Biochemist: The target is TsaE from Flavobacteriales, a protein involved in making the tRNA modification threonylcarbamoyladenosine.

Its sequence is: MVSHTFEIASQAELADLAPQIVVALKDSLVLFKGEMGAGKTTLIKSLCKALGVKDEVSSPTFSLVNEYQGAKGEQIFHFDWYRLEDESEAWDMGWEDYLDRGDYLFMEWPEKISTLIPPDFALIEIEVTSAESRIIRLSHHHE

The starting binder is a nanobody: EVQLVESGGGLVQAGGSLRLSCVASGIILLIATMAWYRQPPGNERDWVATISFNSINYADSVKGRFTVSRDNAKNTLYLQMNSLEPEDTATYYCWDEWGNIWGQGTLVTVSS

In silico complex, binder last:
């Protein structure tokens, strides 16, 4: 399990950080963990921008997933399970089919489908250290 | 197949200590929301504690006496129980909240 630690003093630093995170990713499935308001969606927006996405990036609402395309044709899927009521909803939408299609799967609230998460993934943890500062930890899990 | 297996229960004298283990397979405890519940003989299951990411919450009846911890390398959840009282006698279960998976339970008996 490899670990990278990034410290930021404000959201403004994400533009420079995001390309470094993209280069460090070793898995298409990227899980985001952090408390409400920690900046998971904001970080995902920055990662998408680093990949050349031109569309407005926002958390999915009723669709549970949004699709974007990167500058080199990368298929990017952004899942947000916050409103999920039952794991069967993720199963019924065929979320695993996206694993075969996606160059990047950015997933917020992965604990909502904990029994469905495959063993190989990148994990990004966002720790709030002050009103504006964060610690972002990247690890890779392969078992 | 997702499975949770509790162990470490037994007979202990009041004032004593016990550590329960919950070994998980088929889920990764680091990303799950996990809880400990207990079921006293003849009663319903009572919430004991929840661990979600970096947040741990305890029932008032166990605060200061019980501690939850997680070993990610072993994929194991622990419940350290100190200053045990006869009222703590119960079958203790670990639970994956969102997956709705329960273990089989481990019996703790506290004698006076």
């Amino acid at each position: 399990m490899v670990s990278h630690t990034f410290e930021i003093a404000s959201q403004a630093e994400l533009a420079d950080l995001a390309p470094q995170i993209v280069v460090a990713l070793k898995d298409s499935l990227v899980l985001f963990k952090g408390e409400m308001g920690a900046g998971k969606t904001t970080l995902i927006k920055s990662l998408c921008k680093a990949l050349g996405v031109k569309d407005e990036v926002s958390s999915p609402t009723f669709s549970l997933v949004n699709e974007y395309q990167g500058a080199k044709g990368e298929q990017i899927f952004h899942f947000d399970w916050y409103r999920l009521e039952d794991e069967s909803e993720a199963w019924d939408m065929g979320w695993e089919d996206y694993l075969d299609r996606g160059d990047y799967l950015f997933m917020e609230w992965p604990e909502k489908i904990s029994t469905l998460i495959p063993p190989d993934f990148a994990l990004i943890e966002i720790e709030v250290t002050s009103a504006e500062s964060r610690i972002i930890r990247l690890s890779h899990h392969h078992e | 197949e997702v499975q949770l297996v509790e162990s470490g229960g037994g007979l202990v004298q009041a004032g004593g200590s016990l550590r329960l283990s919950c070994v998980a397979s088929g889920i990764i405890l680091l990303i799950a929301t996990m809880a400990w519940y207990r079921q006293p003989p003849g009663n319903e299951r009572d919430w004991v504690a929840t661990i979600s990411f970096n947040s741990i919450n305890y029932a008032d009846s166990v605060k200061g006496r019980f501690t939850v911890s997680r070993d990610n390398a072993k994929n194991t959840l622990y419940l350290q129980m100190n200053s045990l009282e006869p009222e703590d006698t119960a079958t203790y279960y670990c639970w994956d909240e969102w997956g709705n998976i329960w273990g089989q339970g481990t019996l703790v008996t506290v004698s006076s």

Where does it sit on TsaE?

Structural biologist: The site combines strand residues, including L31, K33, F121 and L123, with a helical stretch around E111 to T115 and nearby loops. Numbering is sequential along each chain and follows no antibody scheme. All structures are computed, and each effect reflects a prediction model's rating of the interface, not a measurement.

Biochemist: Let's call the best design so far the reference. What does I31L do in the first trial?

Structural biologist: Binder I31, in CDR1, rests against target L31, I117 and F121, and its backbone hydrogen-bonds to K33. The mutation is predicted to be strongly deleterious. No reliable pose emerges, which suggests that this hydrophobic patch is sensitive to side-chain shape.

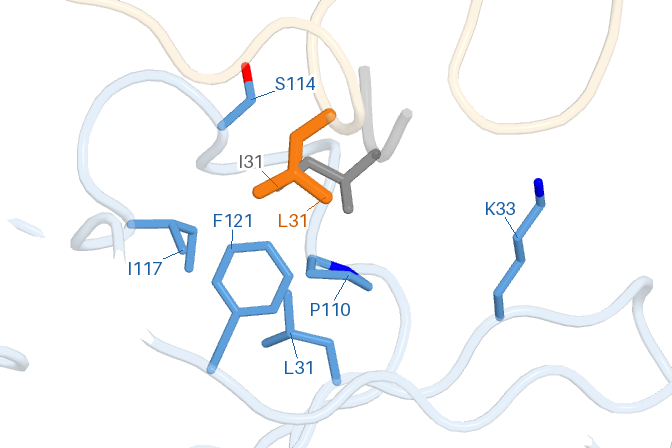
I31L, with the old side chain in gray, the new one in orange, and target residues including L31, I117 and F121 in blue. Each close-up shows one of several predicted models, with close polar atoms joined by dashes; the discussion ignores those that don't recur across predictions.

Biochemist: What about L30F/M34V, also in CDR1?

Structural biologist: L30 contacts target L123 and makes a backbone hydrogen bond to K33, while M34 has no consistent partner on TsaE. The pair ranks far lower. The nanobody cannot be placed with confidence, and neither mutation can be blamed individually.

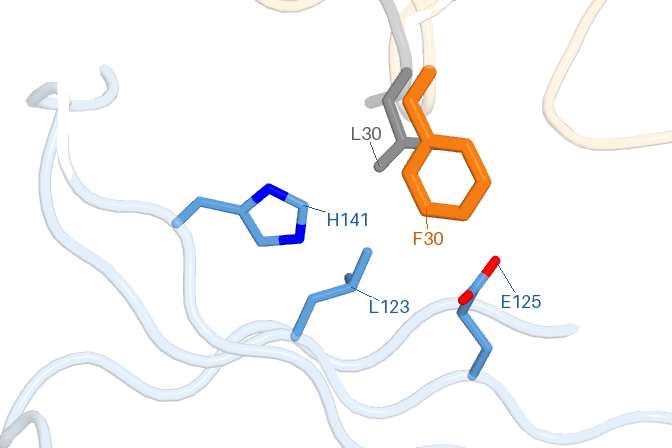
L30F, overlaid on the reference pose beside target L123, E125 and H141.

Biochemist: And A32L?

Structural biologist: A32 in CDR1 only grazes target K33, E111 and S114. With leucine, predicted affinity decreases sharply. There is no dependable pose to inspect, but there may be room here only for a small residue.

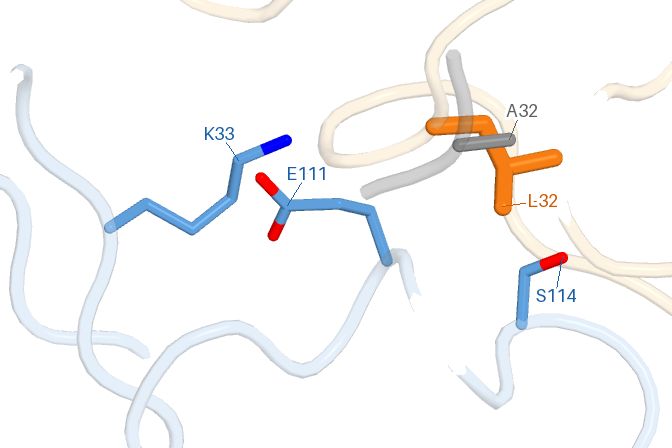
A32L, overlaid on the reference pose near target K33, E111 and S114.

Biochemist: How does I28Y fare?

Structural biologist: I28 in CDR1 leans on target F121. The variant ranks higher and becomes the reference. Tyrosine keeps that contact, reaches target P119 and H141, and hydrogen-bonds to the P119 backbone, while binder I31 gains target L123. The larger ring probably covers more of this surface.

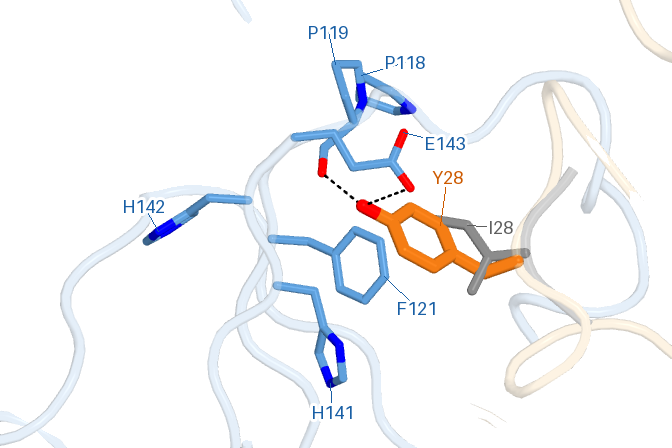
I28Y among target residues including P119, F121 and H141.

Biochemist: What happens with W98Y in CDR3?

Structural biologist: W98 lies against target E111 and K112. Tyrosine is predicted to be beneficial and is carried forward with Y28. It keeps both partners, and binder F53 picks up target I126. A smaller ring may settle more easily against these long side chains, though the contacts do little to explain the gain.

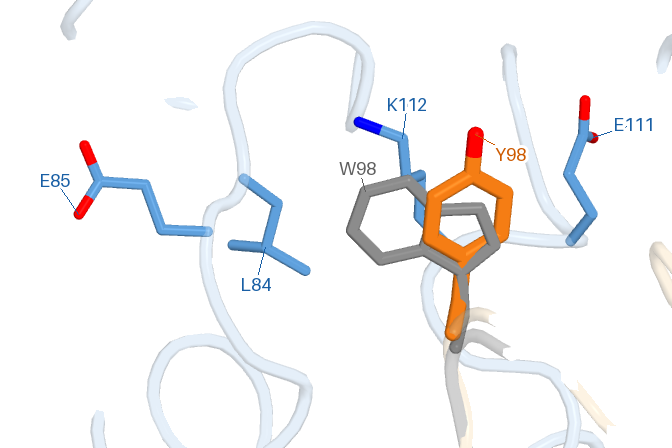
W98Y with target L84, E85, E111 and K112.

Biochemist: Back in CDR1, what comes of G26R/L30S?

Structural biologist: G26 brushes target T115, and L30 now contacts target L123 and H141. The pair outperforms the reference in silico, so both mutations stay. R26 only skims target S114 and T115, as S30 does K33, F121 and L123. Binder Y28 loses its hydrogen bond to target P119 but gains packing against I117 and H141. The loop may be resettling, but the credit cannot be divided between the mutations.

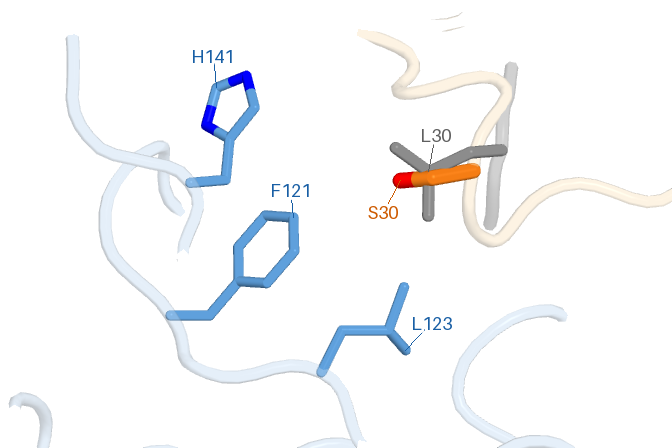
L30S beside target F121, L123 and H141.

Biochemist: What does I31L do on this new background?

Structural biologist: Binder I31 now touches target L31, F121 and L123, with its backbone still bonded to K33. Leucine again ranks far lower. The pose is uncertain once more, strengthening the inference that isoleucine's branching near the backbone matters beyond hydrophobicity alone.

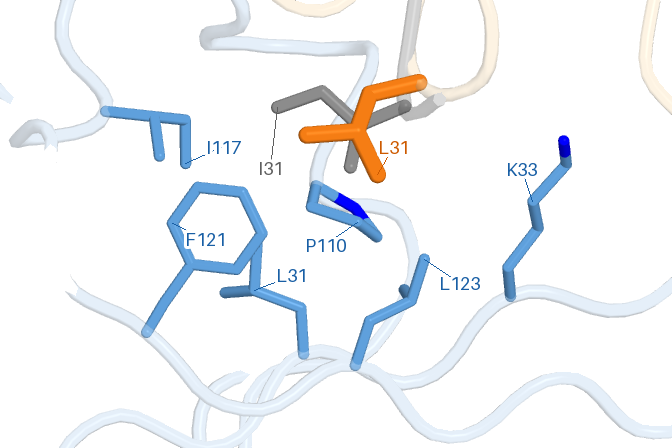
I31L with target residues including L31, K33, F121 and L123.

Biochemist: And A32D?

Structural biologist: The alanine still sits at the edge of target K33, E111 and S114. Aspartate is expected to reduce affinity greatly, and it yields no trustworthy pose. Repulsion from E111 could contribute, but crowding would account for both aspartate and leucine.

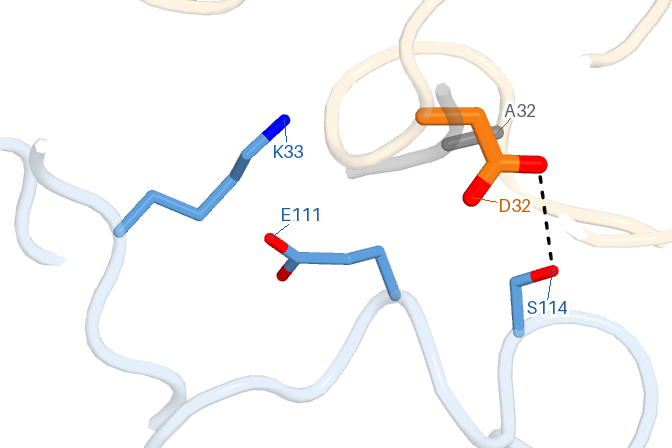
A32D near target K33, E111 and S114.

Biochemist: How does F53L/D96L compare?

Structural biologist: F53 in CDR2 covers target K33, G34, E125 and I126, and D96 in CDR3 hydrogen-bonds to target S114. The variant underperforms badly in silico. It docks differently, with L53 on target F121 and L123, and L96 on T115. Losing the ring, the hydrogen bond or both may unsettle the original arrangement; this trial cannot separate them.

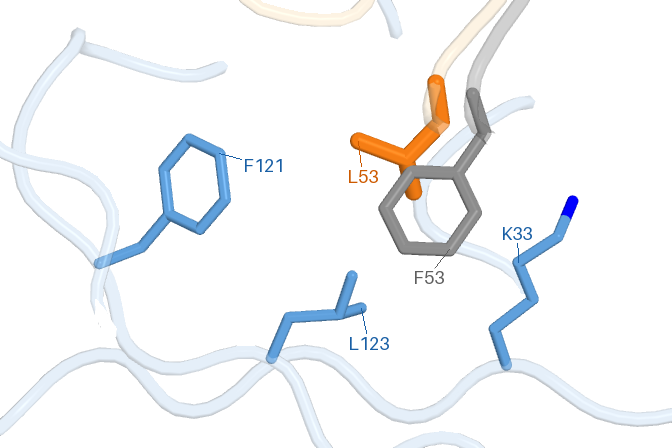
F53L, with the old binder overlaid on the new pose, near target K33, F121 and L123.

Biochemist: What about Y98K?

Structural biologist: Y98 rests on target E111 and K112. Lysine is predicted to be highly deleterious. No convincing complex forms in the model. Since tryptophan and tyrosine both fit, this spot probably favors a broad ring over a flexible, charged chain.

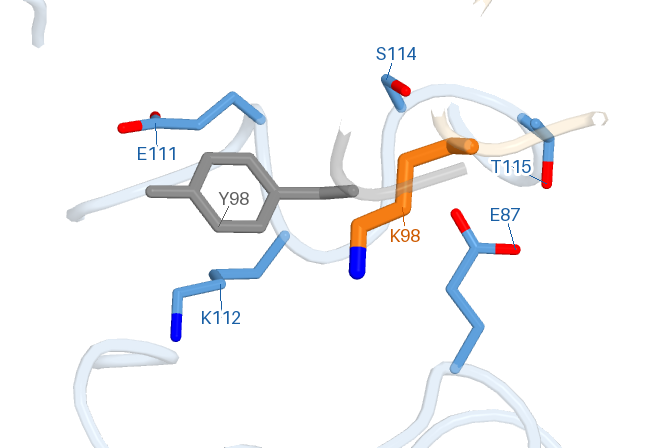
Y98K with target residues including E87, E111 and K112.

Biochemist: What does N57E do in CDR2?

Structural biologist: N57 makes no lasting contact with TsaE. Predicted affinity increases, and the mutation joins the reference. Glutamate has no regular target partner either, so the contacts do not explain the gain.

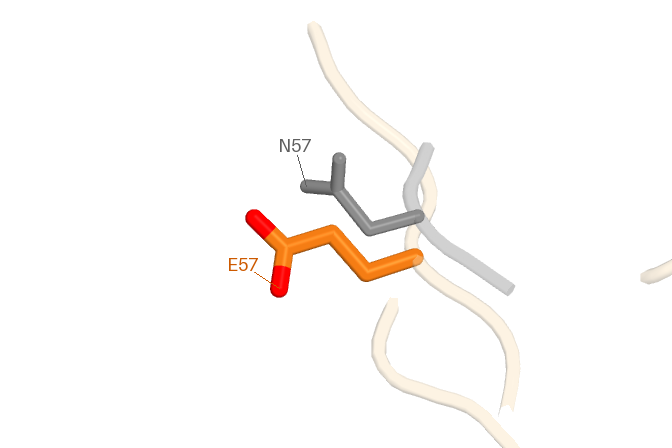
N57E, with no target residue close enough to be drawn.

Biochemist: And I31R?

Structural biologist: Binder I31 is now surrounded by target L31, P110, E111, F121 and L123, and retains its backbone bond to K33. Arginine ranks far lower. Its placement is unreliable, plausibly because a long, charged side chain suits neither the shape nor the largely nonpolar character of this patch.

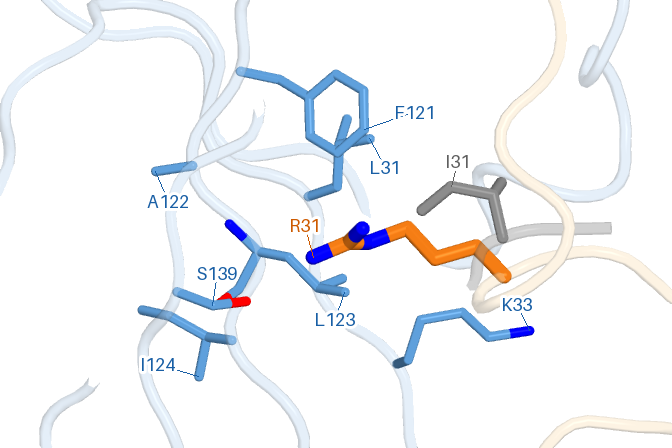
I31R, overlaid on the reference pose among target residues including L31, F121 and L123.

Biochemist: How does G99Q turn out?

Structural biologist: G99 in CDR3 makes only glancing contact with target E87, S114 and T115. Predicted affinity decreases steeply. Yet glutamine lies against target E87 and T115 and hydrogen-bonds to the backbone of E111 and K112. Binder I31 also gains target I117, while binder I101 loses T115. Perhaps glycine allows a loop shape that glutamine strains, so added contacts need not mean a better design.

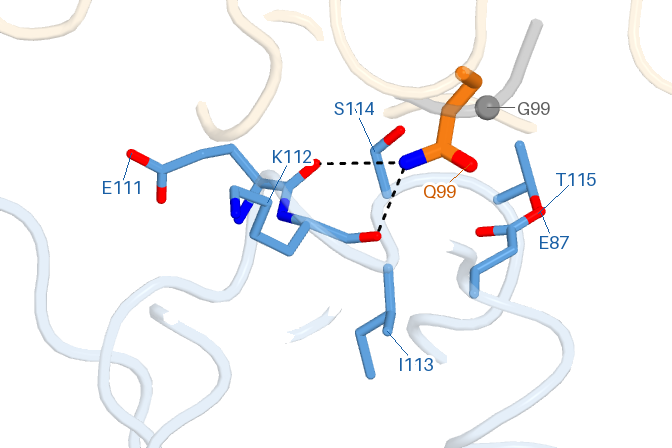
G99Q with target residues including E87, E111, K112 and T115.

Biochemist: What is the effect of S30Y?

Structural biologist: S30 lightly brushes target K33, F121 and L123. Tyrosine underperforms in silico, so serine stays. The ring contacts target F121, L123 and H141 and hydrogen-bonds to H141, but binder Y28 loses H141 and binder I31 loses target E111. A bulky residue here may compete with its neighbors.

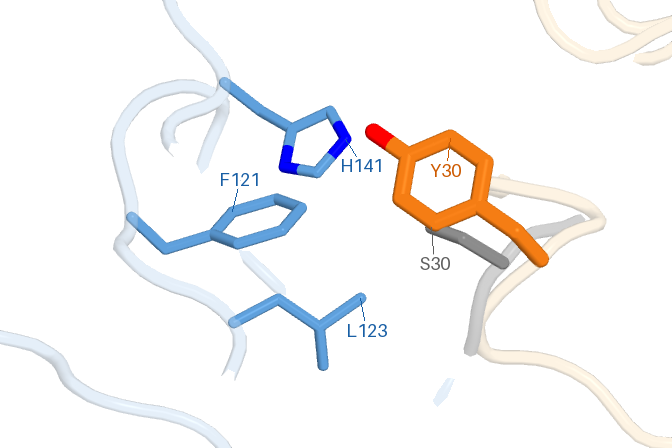
S30Y beside target F121, L123 and H141.

Biochemist: And Y28G?

Structural biologist: Y28 now spans target I117, P119, F121 and H141 and hydrogen-bonds to E143. Glycine is expected to reduce affinity substantially. The model finds no secure pose, probably because the ring's packing is gone and the loop is more flexible.

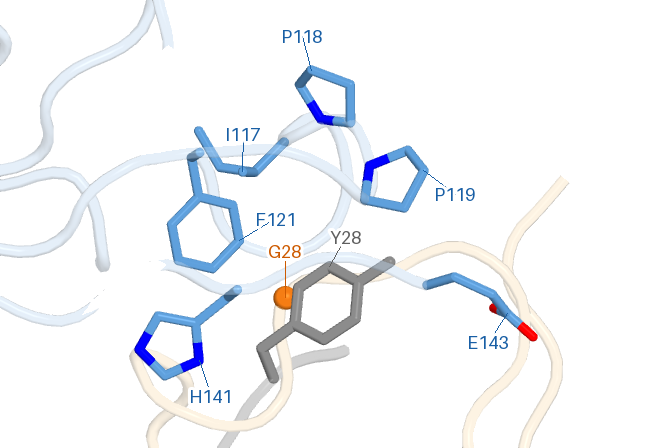
Y28G with target residues including I117, P119, F121 and H141.

Biochemist: What happens with F53D?

Structural biologist: F53 still lies over target K33, G34, E125 and I126. The mutation is predicted to be neutral, and the reference keeps phenylalanine. Aspartate forms a salt bridge with target K33 and touches G34, but sits near the like charge of E111. The new attraction may roughly offset that repulsion and the lost packing.

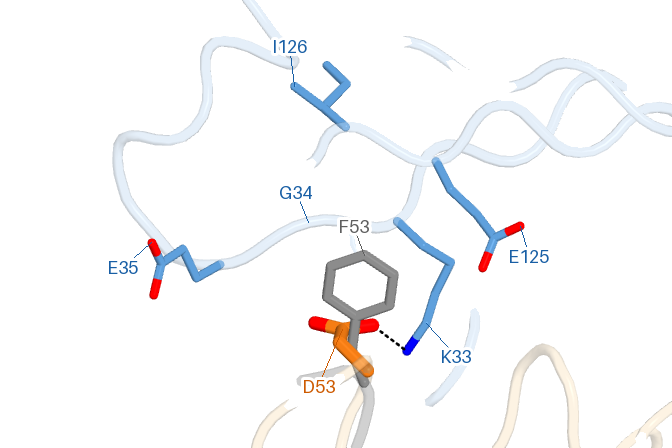
F53D near target K33, G34, E35, E125 and I126.

Biochemist: How about Y28S?

Structural biologist: Y28 has the same target partners: I117, P119, F121, H141 and E143. Serine ranks far lower. It retains only F121, while binder I31 trades target L123 for I117. A hydroxyl on a short side chain apparently cannot replace the reach and surface of tyrosine.

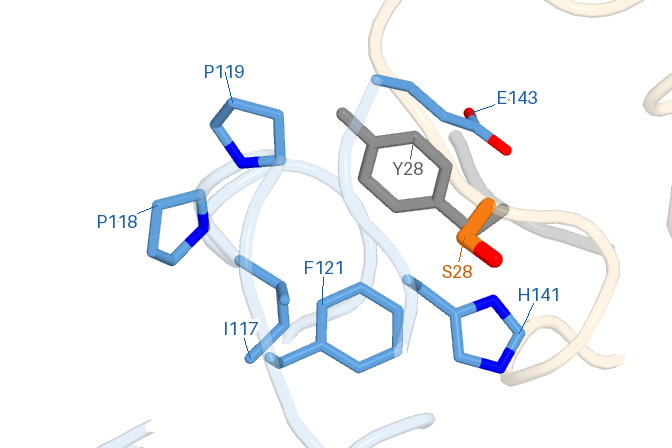
Y28S with target residues including P119, F121, H141 and E143.

Biochemist: Which design is best overall?

Structural biologist: The one carrying G26R/I28Y/L30S/N57E/W98Y. It ranks far higher than the start, and its interface is predicted with confidence.

Its sequence is: EVQLVESGGGLVQAGGSLRLSCVASRIYLSIATMAWYRQPPGNERDWVATISFNSIEYADSVKGRFTVSRDNAKNTLYLQMNSLEPEDTATYYCWDEYGNIWGQGTLVTVSS

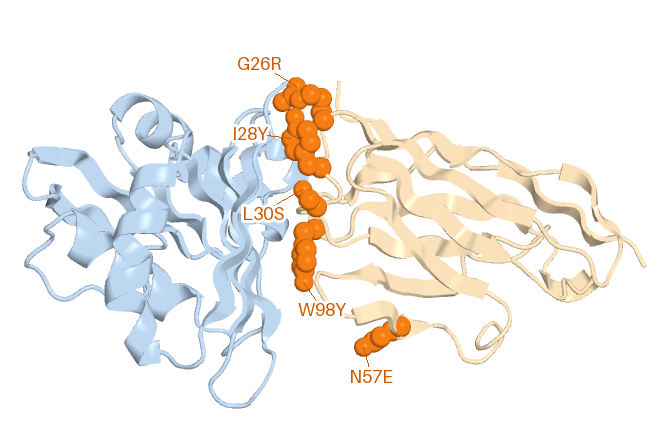
The whole final complex, with the target in pale blue, the binder in pale orange, and side chains that differ from the start as orange spheres.

Biochemist: So what does this target want from a binder?

Structural biologist: The predictions favor a CDR1 that fits the hydrophobic surface around target F121, with isoleucine at binder position 31, its backbone bonded to target K33, and tyrosine at binder position 28. In CDR3 they favor an aromatic residue at 98, preferably tyrosine, against target E111 and K112. Binder position 53 can meet target K33 with either phenylalanine or aspartate.

Around these, binder V2, I27 and I101 contact target T115, while binder N54 and D96 hydrogen-bond to target E35 and S114 respectively, though none is tested alone. Binder E57 is favored for unclear reasons, and R26 and S30 are supported as a pair.

On the binder, the predictions argue against leucine or arginine at 31, tiny residues at 28, lysine at 98, tyrosine at 30, and leucines at 53 and 96 together. They also favor keeping A32 and G99 small, even where a larger side chain offers new hydrogen bonds.